# Tuning a nanobody against a MobA-like protein

The target is a bacterial MobA-like NTP transferase domain-containing protein, possibly just one domain of it. Its binding site spans a helical surface and a neighboring strand.

Target sequence: MTLAGIVLAAGRSARMGSPKALLDFRGLPFAVRILEALEALEVKTRVVVLGPDAPRILPAIAGHDCIIVENPEPETGPIASLRGALRALQPLQPGAALVWPVDLPHVRVTTVERVLEAHRRTGGKAVVPMFGERRGHPVIWGSALFSELLESPEATRAGARSVLHKHEKELVTVAVDDPAVIDEVNTPEDYERLVREWNRDIY

Starting nanobody: QLQLVESGGGLVQAGGSLRLSCTASGSTAAAGWFRQGPGKEREFVASIDVSDGSTYYVDSVKGRFTISRDNAKNTLYLQMNSLKSEDTAVYYCAAFVREDFIWEPHWGKGTRVTVSS

The two are predicted to dock like this:
């Protein structure tokens, strides 16, 4: 039973001057950091979802073996990107998908390994890392939820979190001590904090 | 099938210049240059967005290299000035086409550039 990795990188670049996928973290673009982490975790089926900045981002990721999916309308929210990735994966019939937003490049490989291990152990419909009481990323979705993610009107309106809510009793949570799972890099100020705090913390 | 043919490589002294060309057999949506030095992994050098002509460079070549495109000839160029020994590599052309919301990379076979001291 294969698990696919999905990197969500369709967001616009206007506020940052560069696509977030191409921002540098410890010498590599965000998207490349995540792809290398997935490779190290032996997640062999990988999807990257790109938006209108795809021509700028494609060269940076072209050396990595992955399926590159376009979301031409990123304003419709991250659910549209997730749906595009799941459609591209249908012929491969993966048993689960690990969904990793590009704005969290600093989630530790060991943290993601714990999420993957919890999925292997439980076979849960969804596996979510927790920092304190806050739910974070990357999230694993079991294939039992794929049709609901793809088709739910509630997910169209309220995003993939609406599917987690409907399946609360079947949700597997993983307590982690990695604050990166909830620390999205969305603004120039967030990026300066990332560079200042995470480059100086050796771990 | 889309074919990419690079040319213009060779031996040049440090501080010199070379111009690489890459001719595509058909239309592409995005294109770029990559290089692979001895014992190193392939790395990005420069790209151009076909839709608006915007160009992007790795920091180590900014101000020295210029990417350009001739749409009528389906040809991508890389003008390399002020060459350094660390620019020694096989240079690859890459082009990207989109079909059914999937991006597909295509690679040339490469052209060798050697910069001597």
């Amino acid at each position: 039973m294969t698990l696919a990795g999905i990197v969500l990188a369709a967001g616009r670049s206007a506020r940052m001057g560069s696509p977030k996928a191409l921002l540098d973290f410890r010498g590599l673009p965000f998207a490349v950091r995540i792809l290398e982490a997935l490779e190290a975790l032996e997640v062999k089926t990988r999807v990257v979802v790109l938006g209108p900045d795809a021509p700028r981002i494609l060269p940076a990721i072209a050396g990595h073996d992955c399926i590159i999916v376009e979301n031409p309308e990123p304003e419709t929210g991250p659910i549209a990107s997730l749906r595009g990735a799941l459609r591209a994966l249908q012929p491969l019939q993966p048993g689960a998908a690990l969904v990793w937003p590009v704005d969290l490049p600093h989630v530790r490989v060991t943290t993601v390994e714990r999420v993957l291990e919890a999925h292997r152990r439980t076979g849960g419909k969804a596996v979510v890392p927790m920092f304190g009481e806050r739910r974070g990323h990357p999230v694993i979705w079991g294939s039992a939820l794929f049709s609901e993610l793809l088709e739910s009107p509630e997910a169209t309106r309220a995003g993939a979190r609406s599917v987690l809510h409907k399946h609360e009793k079947e949700l597997v949570t993983v307590a982690v001590d990695d604050p990166a799972v909830i620390d999205e890099v969305n603004t120039p100020e967030d990026y300066e904090r990332l560079v200042r705090e995470w480059n100086r913390d050796i771990y | 099938q889309l074919q990419l043919v690079e040319s213009g490589g060779g031996l040049v002294q440090a501080g010199g210049s070379l111009r690489l060309s890459c001719t595509a057999s058909g239309s592409t949506a995005a294109a770029g240059w990559f290089r692979q030095g001895p014992g190193k992994e392939r790395e990005f050098v420069a790209s151009i967005d076909v839709s608006d002509g915007s160009t992007y460079y790795v920091d180590s070549v900014k101000g020295r290299f210029t990417i350009s495109r001739d749409n009528a000839k389906n040809t991508l160029y890389l003008q390399m000035n002020s060459l350094k020994s660390e620019d020694t590599a096989v240079y690859y052309c890459a082009a990207f086409v989109r079909e059914d919301f999937i991006w597909e990379p295509h690679w040339g076979k490469g052209t060798r550039v050697t910069v001597s001291s």

Every structure and binding outcome here comes from computation, not experiment. Residues are numbered sequentially along each chain, without an antibody scheme. Each design mutates the current lead, initially the starting nanobody, and is compared with it.

## The helical surface and its surroundings

What does S47G/Y56D/F96L do? Binder Ser47 touches target Pro59, binder Tyr56 hydrogen-bonds to target Arg56, and binder Phe96 rests on target Leu58, Pro59 and Ala62.

Predicted affinity falls sharply, and no reliable pose emerges. Losing the phenyl ring over that nonpolar patch may matter, but the mutations cannot be separated.

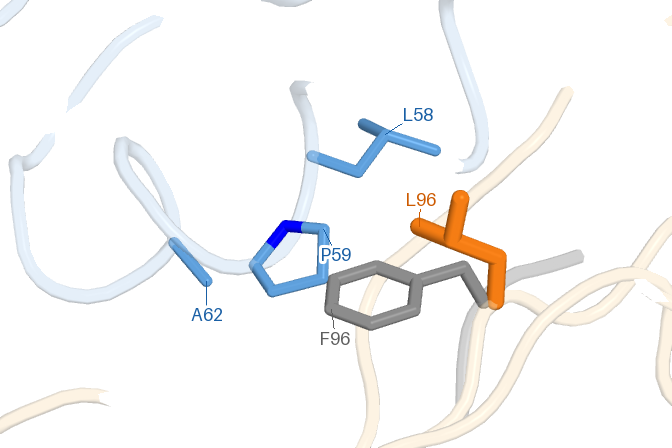
F96L is overlaid on the earlier pose, with the old side chain gray, the new one orange, and target Leu58, Pro59 and Ala62 blue. In every panel, a dashed line is a polar contact in that particular model; a bond that most other predictions lack is treated as absent in the text.

How does Y56M/F96I/F101W fare? Besides Tyr56 and Phe96, it replaces binder Phe101, which touches target Pro72 and shares a backbone hydrogen bond with target Glu70.

Computed binding goes far down, leaving the placement uncertain. Binder positions 56 and 96 are both suspects.

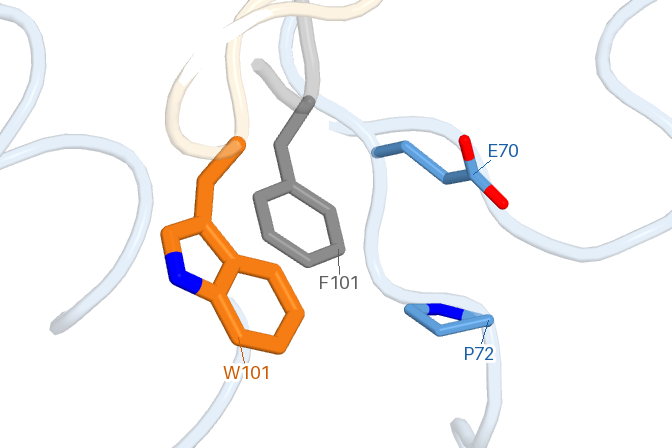
F101W is shown with target Glu70 and Pro72.

What follows from A29K, where the binder's alanine has no steady target contact?

Predicted affinity holds about level, so the current lead stays. The lysine only grazes target Pro55, probably too peripheral to matter, while binder Trp103 gains a hydrogen bond to target Glu70.

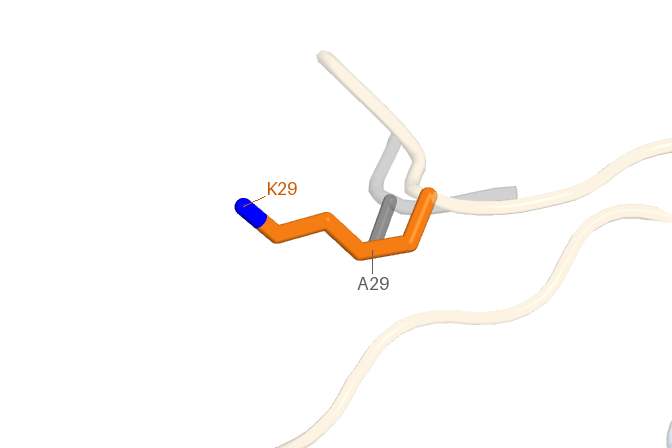
A29K is shown with no target residue close enough to draw.

What happens with Y56R/F96Q/R98S? Binder Tyr56 and Phe96 meet the helical surface, and binder Arg98 forms a salt bridge with target Glu70.

Predicted affinity falls steeply, with no dependable pose. A polar glutamine may suit the nonpolar patch poorly, and the new arginine could repel target Arg56.

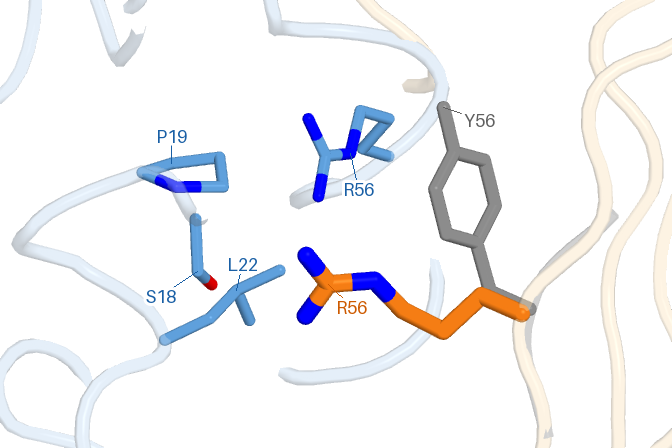
Y56R is overlaid on the earlier pose near target Ser18, Pro19, Leu22 and Arg56.

## Where helix meets strand

What is the effect of W103F? Binder Trp103 lies against target Ala54, Leu58 and Ile68, with a backbone hydrogen bond to Ile68.

Computed binding is essentially unchanged, and the mutation is not kept. Phenylalanine preserves those contacts and adds target Glu70, while binder Ala30 reaches target Leu58. A single six-membered ring apparently suffices.

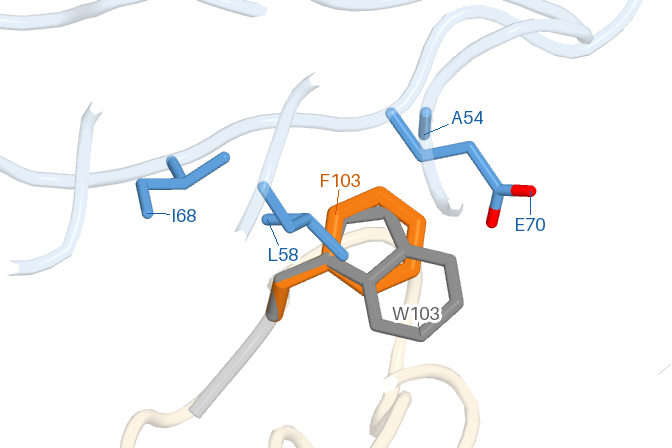
W103F is shown among target Ala54, Leu58, Ile68 and Glu70.

How about S47F/F96I/I102L? Binder Ser47 and Phe96 both meet target Pro59, while binder Ile102 touches target Val69.

Computed binding goes down heavily, and the nanobody cannot be placed reliably. Crowding at 47, ring loss at 96 or altered branching at 102 could each contribute.

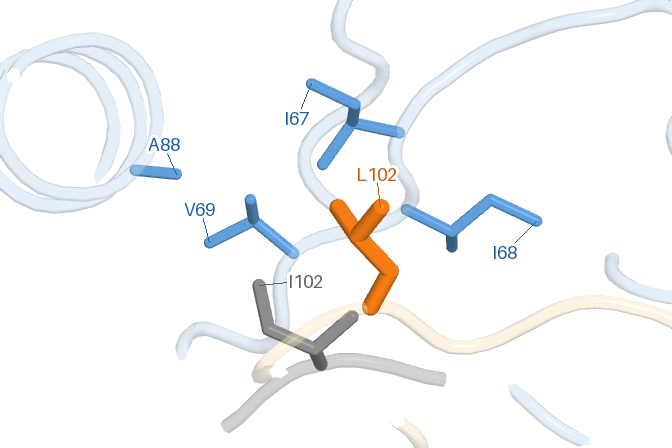
I102L is overlaid on the earlier pose beside target Ile67, Ile68, Val69 and Ala88.

What does F101N do, given that binder Phe101 touches target Pro72 and bonds to the backbone of target Glu70?

Predicted affinity barely moves, and the current lead stands. Asparagine loses Pro72 but keeps the backbone bond, and binder Trp103 now touches and hydrogen-bonds to Glu70. The backbone seems to matter more here than the ring.

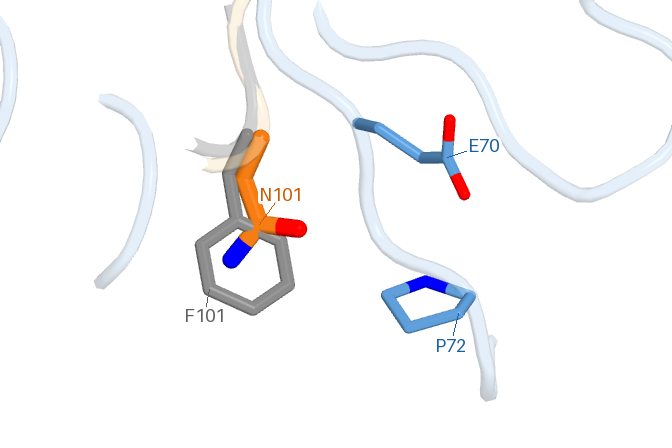
F101N is shown beside target Glu70 and Pro72.

Where does F96M/F101I/I102L land? The outgoing binder residues cover, respectively, the target's Pro59 patch, its Glu70 and Pro72, and its Val69.

Predicted affinity falls a long way, without a trustworthy pose. Since position 101 accepts asparagine, the mutations at 96 and 102 are likelier causes.

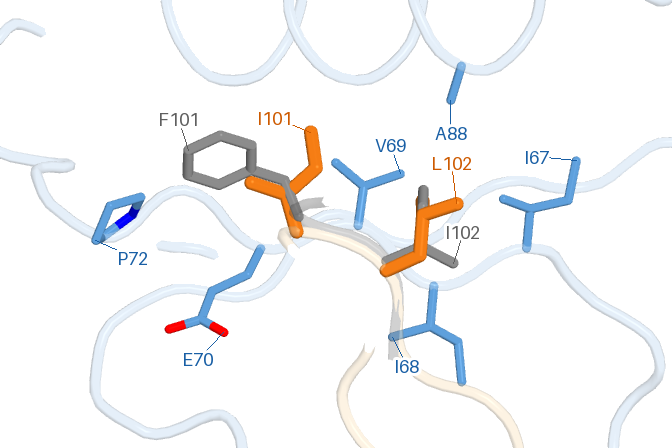
F101I and I102L are shown with target Ile67 through Glu70, Pro72 and Ala88.

## The flanks of the site

What comes of Y56G, which removes the binder side chain that leans on and hydrogen-bonds to target Arg56?

Computed binding stays about the same, and tyrosine is retained. Glycine makes no steady contact, though binder Asp49 now meets target Arg56. The tyrosine looks dispensable, which turns suspicion toward Phe96 in the earlier combinations.

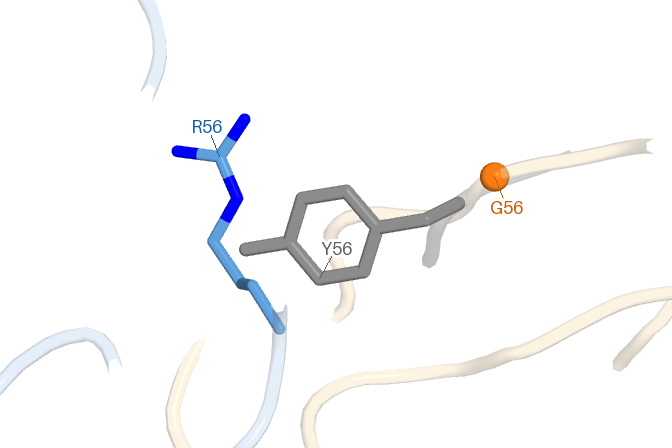
Y56G is shown opposite target Arg56.

How does A30W/S47V/I102Y compare? The original binder residues touch target Pro55, Pro59 and Val69, respectively.

Computed binding goes down sharply, and no convincing pose remains. Every replacement is larger, so crowding is plausible, though its location is unknown.

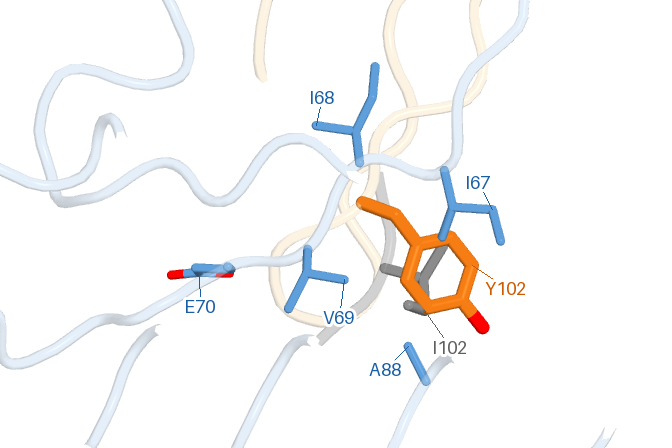
I102Y is overlaid on the earlier pose near target Ile67 through Glu70 and Ala88.

What results from Y56W/R98H/F101Y? It alters the binder's hydrogen bond to target Arg56, its salt bridge to target Glu70 and its ring on target Pro72.

Predicted affinity is roughly steady, so nothing carries forward. Binder Trp56 touches Arg56 without the hydrogen bond, His98 hydrogen-bonds to Glu70, and Tyr101 keeps its predecessor's contacts. The salt bridge appears optional.

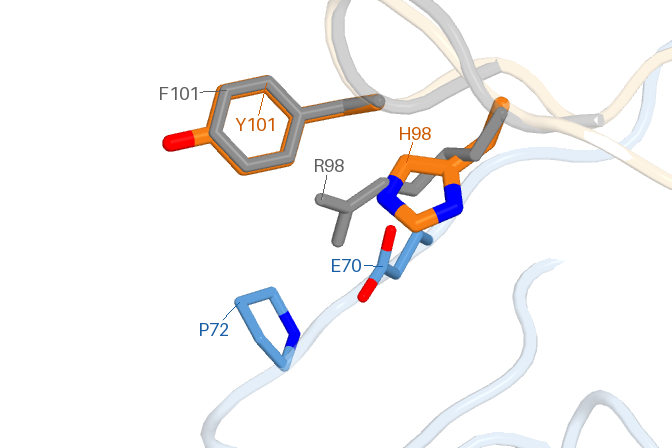
F101Y and R98H are shown with target Glu70 and Pro72.

## The binder loop along the strand

What does R98L/F101V/W103Y bring? Binder Arg98 pairs with target Glu70, binder Phe101 reaches target Pro72, and binder Trp103 spans target Ala54, Leu58 and Ile68.

Predicted affinity rises, and this design becomes the current lead. Leu98 touches Glu70 without a salt bridge, Val101 gives up Pro72, and Tyr103 adds contact with Glu70. Both backbone hydrogen bonds persist. Smaller side chains may seat the loop better, but no single mutation can take the credit.

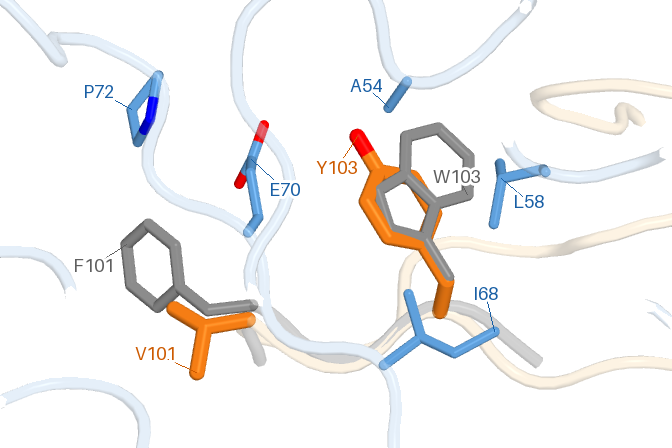
W103Y and F101V are shown with target Ala54, Leu58, Ile68, Glu70 and Pro72.

And what of P105A, at a binder proline with no steady target contact?

Computed binding goes up, and the mutation joins the current lead. Alanine makes no steady contact either, although binder Asp49 regains its contact with target Pro55. The contacts do not clearly explain the gain; a freer backbone may help the loop settle.

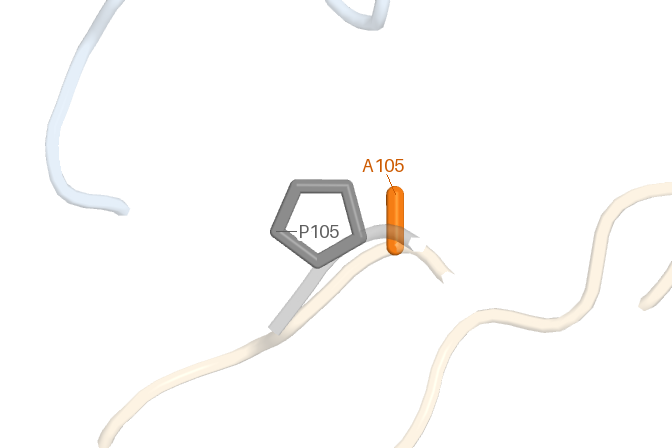
P105A is shown with no target residue near enough to draw.

## Around target Pro55 and Leu58

How does S47K/D49E/Y103H perform? Binder Ser47 and Asp49 touch target Pro59 and Pro55, respectively, while binder Tyr103 bridges helix and strand.

Predicted affinity falls greatly, and the pose becomes uncertain. Long charged side chains may fit poorly against prolines, and histidine offers less nonpolar surface than tyrosine.

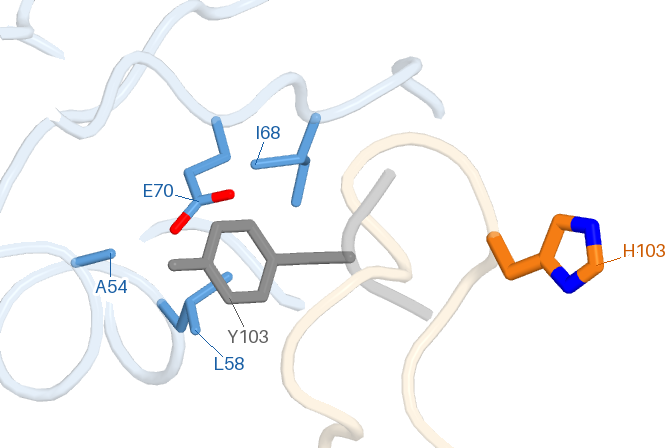
Y103H is overlaid on the earlier pose among target Ala54, Leu58, Ile68 and Glu70.

What happens under Y56F/L98H/Y103R? Binder Tyr56 touches target Arg56, binder Leu98 touches target Glu70, and binder Tyr103 covers target Ala54, Leu58, Ile68 and Glu70.

Computed binding goes far down, with no reliable placement. Earlier designs tolerate His98 and changes at 56, so the likeliest cause is arginine's charge in the largely nonpolar space around position 103.

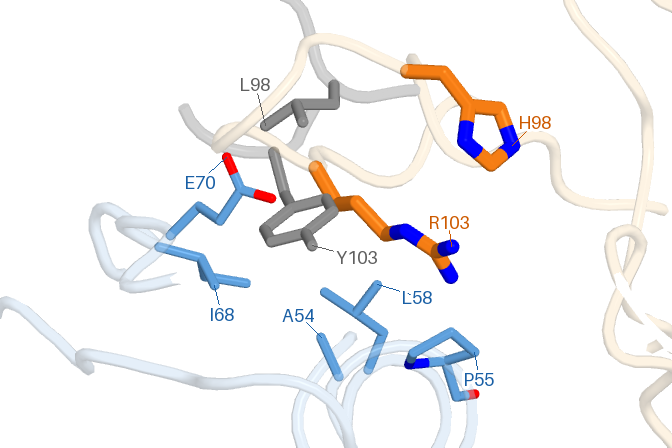
Y103R and L98H are overlaid on the earlier pose near target Ala54, Pro55, Leu58, Ile68 and Glu70.

What does D49V do, where the binder's aspartate rests against target Pro55?

Predicted affinity rises, and the mutation is kept. Valine touches the same proline. A hydrocarbon side chain probably suits that ring better than a carboxylate, which is costly to strip of water.

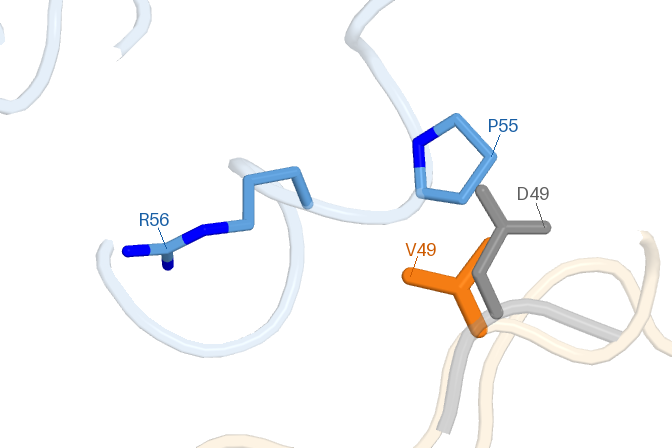
D49V is shown beside target Pro55 and Arg56.

## The whole interface

The best design overall carries D49V/R98L/F101V/W103Y/P105A, and its predicted affinity is far above that of the start.

Final nanobody: QLQLVESGGGLVQAGGSLRLSCTASGSTAAAGWFRQGPGKEREFVASIVVSDGSTYYVDSVKGRFTISRDNAKNTLYLQMNSLKSEDTAVYYCAAFVLEDVIYEAHWGKGTRVTVSS

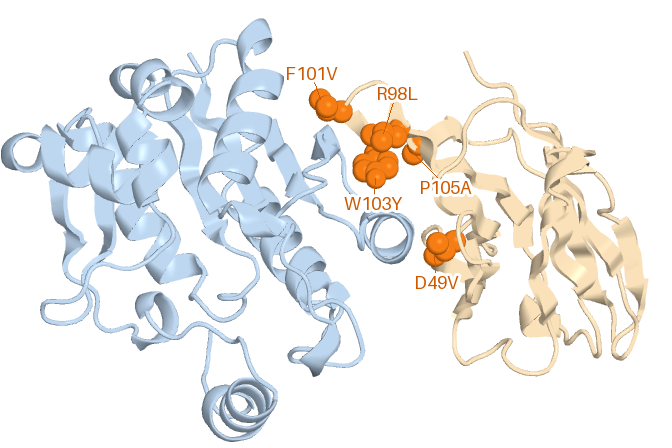
The final complex shows the target in pale blue and the binder in pale orange, with mutated side chains as orange spheres.

The predictions favor nonpolar cover for the target's helical surface: binder Val49 on target Pro55, and binder Phe96 on target Leu58, Pro59 and Ala62, alongside the binder's untested Phe34, Phe44 and Trp107. Along the strand, they favor backbone hydrogen bonds from binder positions 101 and 103 to target Glu70 and Ile68. Position 103 suits tyrosine, phenylalanine or tryptophan, and the best combination joins Tyr103 with Leu98, Val101 and Ala105. Binder positions 56, 98 and 101 accept varied side chains.

The predictions also favor keeping binder Phe96, a small Ser47 and Ile102, and avoiding histidine or arginine at 103. Every design that departs from this loses much computed binding, although each carries several mutations, so these individual preferences remain inferences.